The binder covers a largely helical surface of a DUF7344 domain-containing protein from Haladaptatus. A histidine-rich stretch runs through this site, beside a charged patch of glutamate and arginine. All structures here are models, and the effects on binding are computed estimates that no experiment has tested.

Target sequence: MFEILAEPRRRFVLSHLHERSKPIAIADLIREISADQHELAKNEVPEGMLKQETITFHHCHLPKLEGANLVTINADRNTVMATETLQSIEQFLAIAAEIEQ

Starting binder, a 72-residue minibinder: SRMKAAARELAKRFLDSGEVLPHKELRREVVKFMKENGILSEDADADNLEDPELNAIFDAFQDELEKALESL

The predicted pose of the binder on its target:
């Protein structure tokens, strides 16, 4: 669990999926994560950067998140959505952040 | 180590190529590369998901992917 959350990109995934009740296209999520990581607007993410982020997302981040039961992948639709485990983690982190100042 | 250096080289190749593979095929490619570099025995079975040496190698590959991306 600590290794999973040590990477900012995986934490951005948790935040984005926590806010959504519906599956999101994997390509859209990668763009949103890339934008967050580099402090850019979604339409400002260079395509070369997006290509490299896509490689690492598919080969590293997504398998680690799925293996930890934080996301469910629909391969036929190329979508991803949060599990109940992810929802519980985000609620806990939100409460902890409110206590710490 | 020789394993870390090989993992770094392969990670750079994937980042340069932009190739996305299904996880099972990716694991086979990683194992193939490590065999070619003398790090794994030719007898290593890429489909053996419980082999701790193969899992450690794949973890190193993923770690080098993350590191290489941060260098860009």

Each mutant is compared with the parent sequence, the best design up to that point.

Is the V20→Y mutant predicted to retain, exceed or fall short of the binding of the parent sequence? It roughly retains it, and V20 stays. This loop valine rests against the target's H58. Tyrosine adds a hydrogen bond to H58 and reaches T54, but contacts elsewhere are both made and broken, with the binder's L15 leaving the target's I55. The changes may simply cancel.

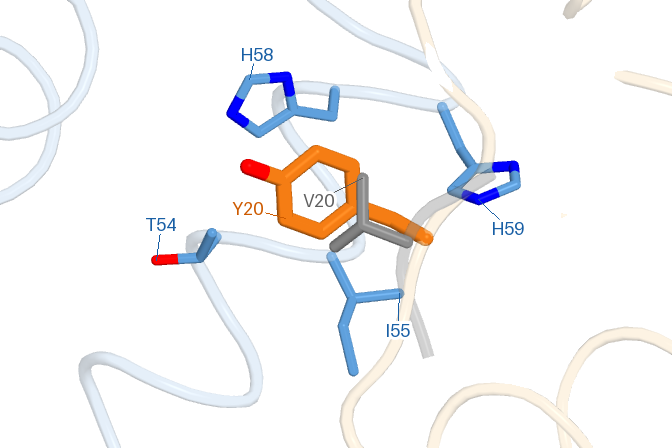
V20→Y near the target's T54, I55, H58 and H59, with the old side chain gray, the new one orange and target residues blue. In every panel, a dashed line is a polar contact in that particular model; the text goes by what most predictions agree on, which may be fewer bonds.

Does E66→D compromise binding? Yes, predicted binding suffers. On the binder's third helix, E66 forms a salt bridge with the target's R10 and lies against C60 and H61, though close to the negative E7. The mutant has no reliable modeled placement. Aspartate keeps the charge but is one carbon shorter, so it may be unable to reach the same partners.

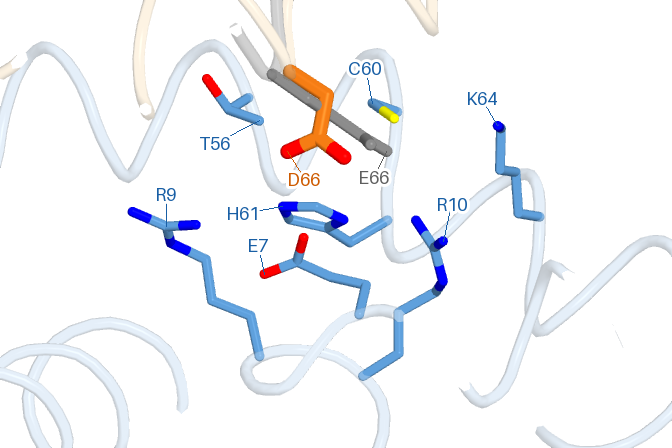
E66→D with the target's E7, R9, R10, T56, C60, H61 and K64.

Relative to the parent sequence, would H23→L/E70→D be expected to raise or lower binding? Raise it, most likely, and both substitutions are carried forward. On the second helix, histidine only grazes the target's P63, while leucine settles against that nonpolar ring. On the third, D70 keeps the glutamate's salt bridge to the target's R9 and remains near E7. Better packing is a plausible cause, but neither substitution is tested alone.

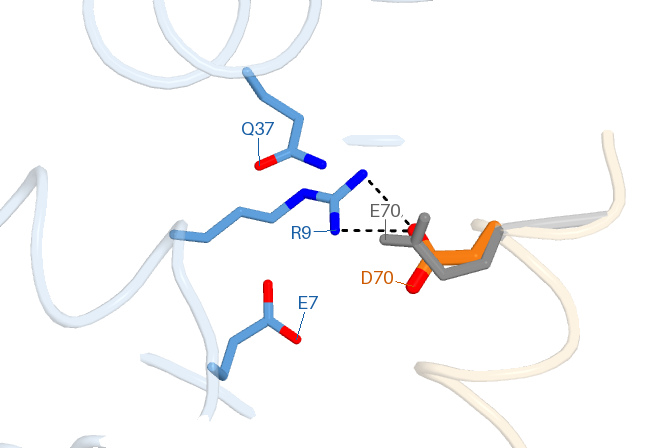
E70→D beside the target's E7, R9 and Q37.

Can the L15→T/G18→L mutant out-bind the parent sequence? No, it is predicted to fall far short. L15, on the first helix, lies against the target's Q52 and I55, and the loop residue G18 just brushes K51 and I55. The mutant yields no dependable complex. Threonine offers less nonpolar surface, and replacing glycine could strain the loop, so either might be responsible.

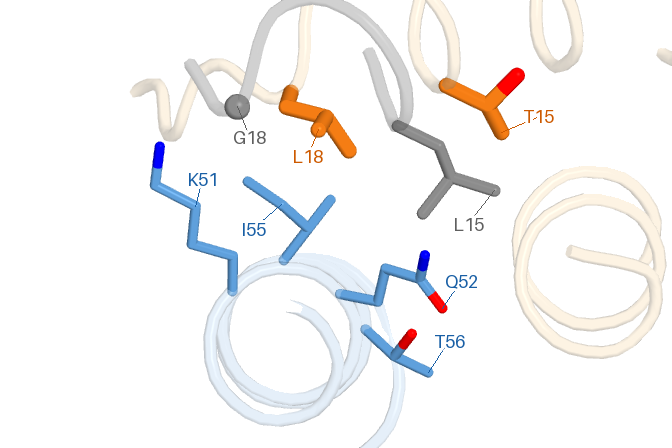
L15→T/G18→L with the target's K51, Q52, I55 and T56.

Would L26→F hurt the binder's grip on the target? Yes, it is expected to weaken it severely. L26 extends from the second helix onto the target's H59, and with phenylalanine the binder's position becomes uncertain. Both side chains are hydrophobic, which suggests that the larger, rigid ring is a poor fit for the space.

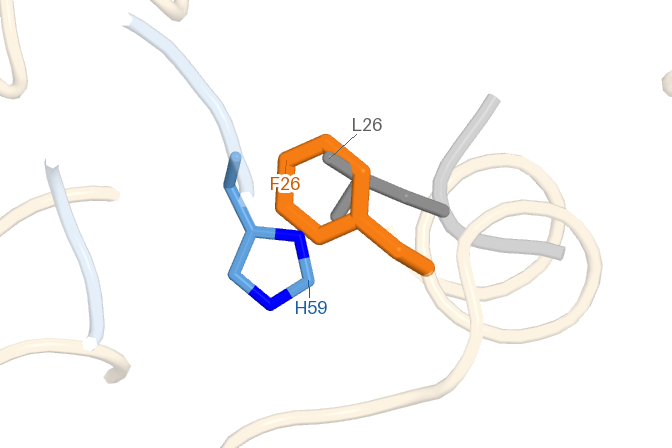
L26→F next to the target's H59.

Does the E66→H mutant match, surpass or trail the parent sequence in predicted binding? It trails it. Histidine hydrogen-bonds to the target's E7 and R9 and touches H61, but gives up the R10 salt bridge and the C60 contact. Removing the negative charge beside E7 is apparently not enough when the replacement is a ring that sits differently.

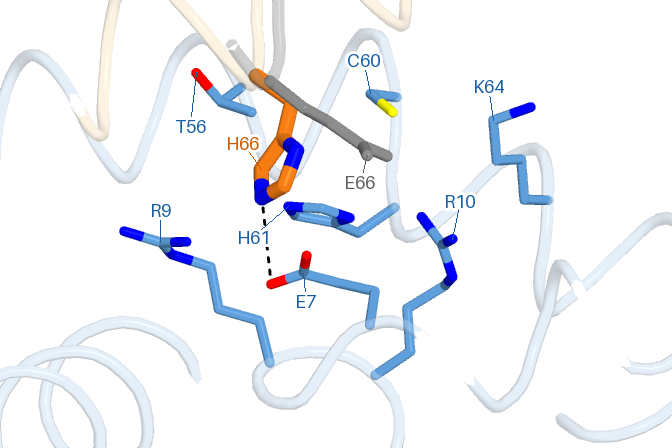
E66→H among the target's E7, R9, R10, T56, C60, H61 and K64.

Is binding compromised by Q62→E? Yes, and heavily, in the prediction. From the third helix, Q62 hydrogen-bonds to the backbone of the target's H59 and contacts C60 and K64. No trustworthy arrangement emerges for the mutant. Glutamate has nearly the same shape, so the likely problem is a charge that is costly to shield from water, even with K64 nearby.

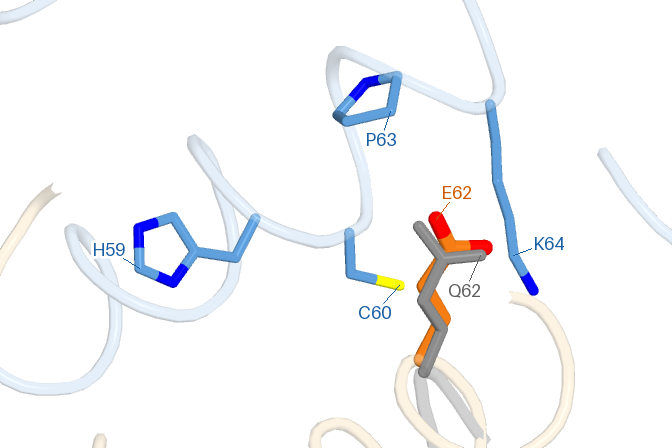
Q62→E with the target's H59, C60, P63 and K64.

Should F14→E raise or lower binding relative to the parent sequence? It is predicted to lower it sharply. F14, on the first helix, leans on the target's H59, and the glutamate mutant finds no convincing position on the target. Losing this nonpolar cover probably harms the interface, and perhaps the packing of the binder's own helices.

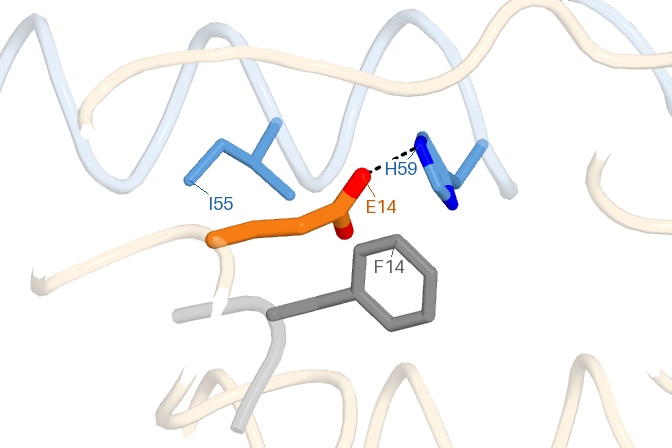
F14→E near the target's I55 and H59.

Can the F14→M mutant bind better than the parent sequence? No, the prediction is about a tie, so F14 remains. Methionine preserves the contact with the target's H59. Nearby, the binder's L26 gains the target's P63, while its Q62 slips off C60 and K64. Taken with the glutamate result, this implies that position 14 needs hydrophobic bulk but not necessarily a ring.

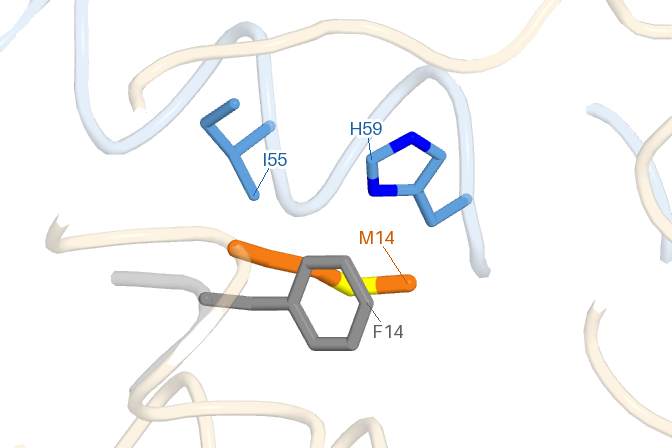
F14→M near the target's I55 and H59.

Would E66→Q loosen the binder's hold? No, it is expected to improve it, and this mutant becomes the parent sequence. Glutamine gives up the salt bridge to the target's R10, but lies against E7, R9 and H61 and hydrogen-bonds to H61. It plausibly relieves repulsion from E7 while keeping glutamate's length and flexibility, a combination neither aspartate nor histidine offers.

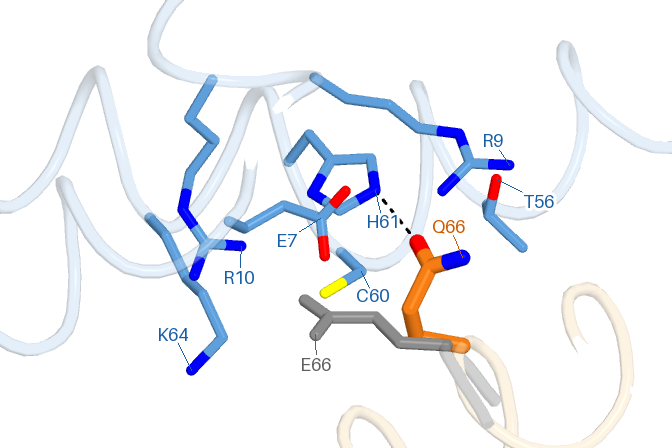
E66→Q among the target's E7, R9, R10, T56, C60, H61 and K64.

Will the D70→W/L72→G mutant retain, exceed or fall short of the parent sequence's modeled binding? It falls short. Tryptophan lies against the target's E7 and P8 but loses the salt bridge to R9. At the binder's tip, glycine drops leucine's faint contact with the target's Q52. The binder's Q66 also shifts its hydrogen bond from H61 to R10. The lost charge pair may matter, though the paired substitutions leave the cause open.

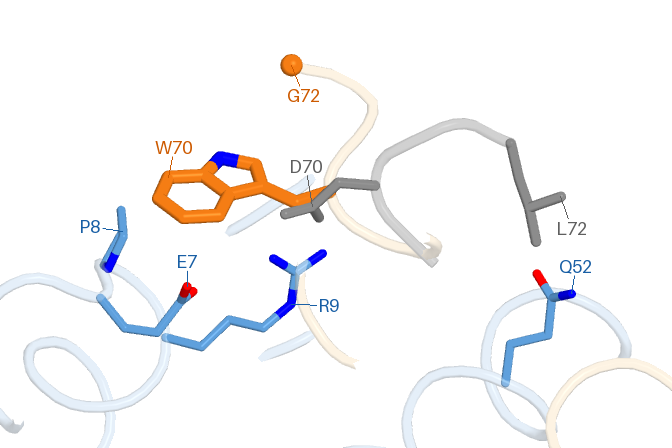
D70→W/L72→G with the target's E7, P8, R9 and Q52.

Does L72→F come at a cost to binding? Yes, predicted binding declines. The terminal leucine hardly meets the target's Q52, whereas phenylalanine reaches H38 and M49. These new contacts do not explain the decline, but they show that touching more of the target need not help.

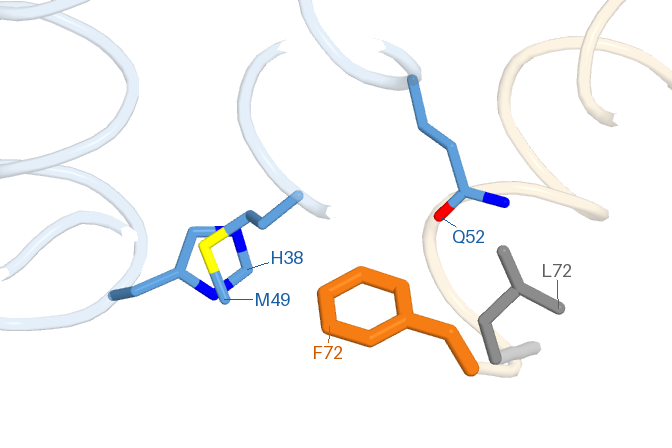
L72→F beside the target's H38, M49 and Q52.

Compared with the parent sequence, would L21→R be expected to strengthen or weaken binding? Weaken it, most likely. This loop residue hydrogen-bonds through its backbone to the target's H59, and arginine keeps that bond. However, the binder's F14 loses contact with H59, hinting that the long, charged side chain unsettles the nonpolar packing around that histidine.

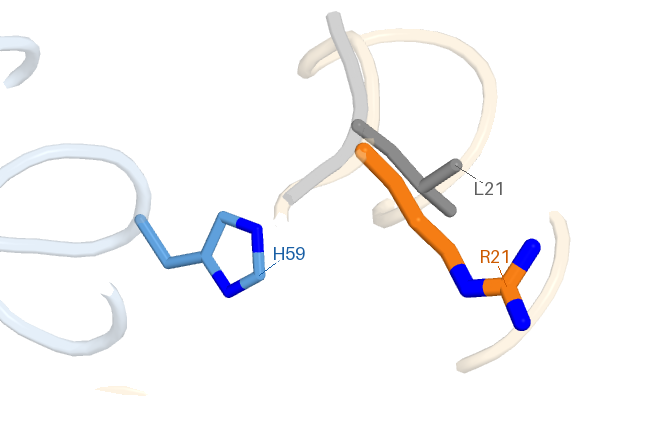
L21→R next to the target's H59.

Can the Q62→W mutant outdo the parent sequence? No, its predicted binding is far poorer. Where glutamine fits against the target's H59, C60 and K64, tryptophan leaves the complex without a credible model. Its broad double ring is probably too large for this spot.

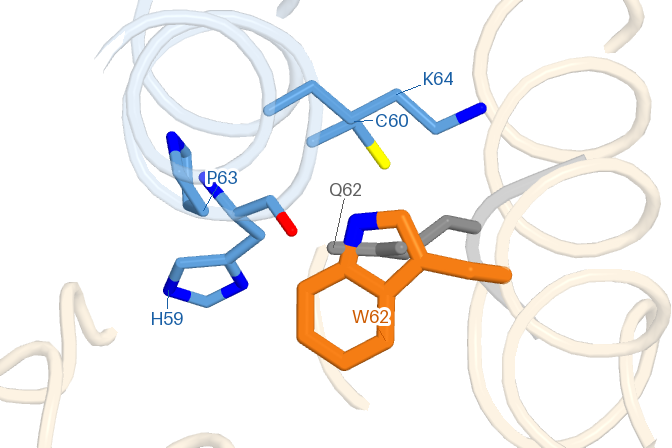
Q62→W with the target's H59, C60, P63 and K64.

Would Q62→M hurt the binder's grip? No, it is predicted to improve it greatly, and the substitution is kept. Methionine loses the hydrogen bond to the backbone of the target's H59 and only skims H59 and C60. Elsewhere, the binder's F14, L23 and L26 gain the target's I55, E66 and P63, respectively, while the binder's L65 leaves I55 and T56 and its Q66 loses the bond to H61. Methionine's own contacts cannot account for the gain. Being slim and uncharged, unlike tryptophan or glutamate, it may let its neighbors seat better.

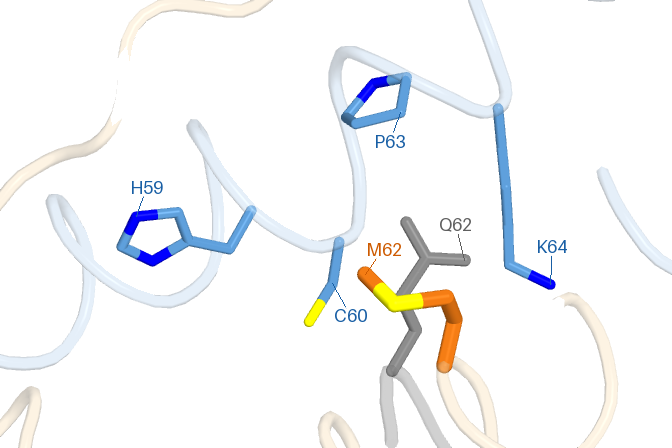
Q62→M with the target's H59, C60, P63 and K64.

Does the L23→Y mutant keep, exceed or fall below the predicted binding of the parent sequence? It falls far below. Leucine touches the target's P63 and E66, but tyrosine keeps only P63. The binder's F14, L26 and L65 also pull away from the target's I55, P63 and C60, respectively, as though the larger ring props the surfaces apart.

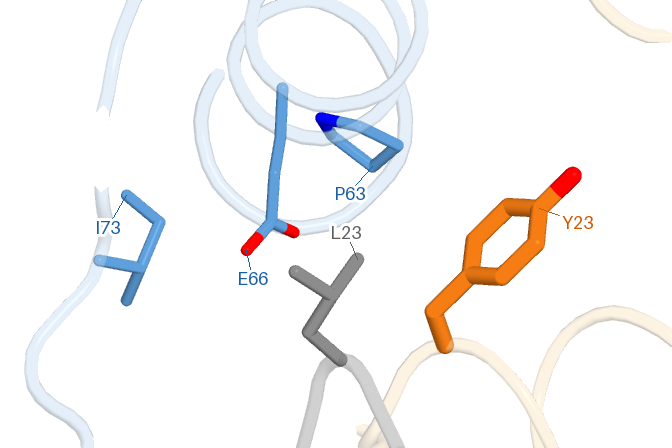
L23→Y near the target's P63, E66 and I73.

The best design overall carries H23→L/Q62→M/E66→Q/E70→D. It is predicted to bind far better than the starting binder, and its interface is modeled with confidence.

Final sequence: SRMKAAARELAKRFLDSGEVLPLKELRREVVKFMKENGILSEDADADNLEDPELNAIFDAFMDELQKALDSL

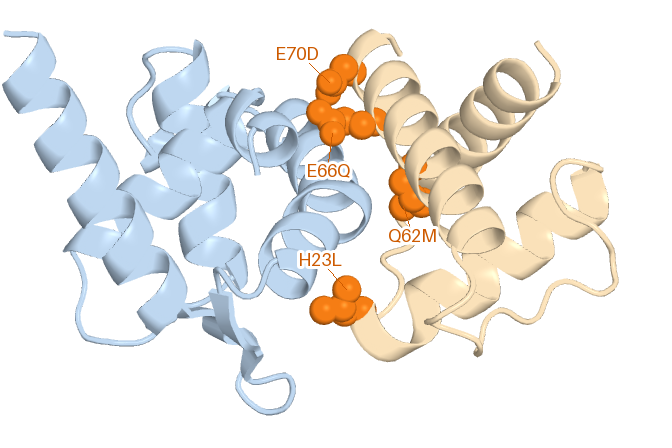
The final complex, with the target pale blue, the binder pale orange and side chains that differ from the start as orange spheres.

For this target, the predictions favor a close-fitting nonpolar surface around its I55, H59, C60 and P63. Binder position 14 takes phenylalanine or methionine, and leucines at 21, 23 and 26 cover the target's H59 and P63. The binder's L15, L65 and L69 extend the packing over the target's Q52, I55, T56 and C60. At binder position 62, slender, neutral methionine does best despite making little direct contact.

At the charged patch, the predictions prefer glutamine at binder position 66, which in the final model hydrogen-bonds to the target's E7 and R10. The binder's D70 and D63 pair with the target's R9 and K64, although neither salt bridge is tested in isolation. The models argue against glutamate at binder positions 14 and 62, arginine at 21, aspartate or histidine at 66, and large aromatic rings at 23, 26, 62 and 72.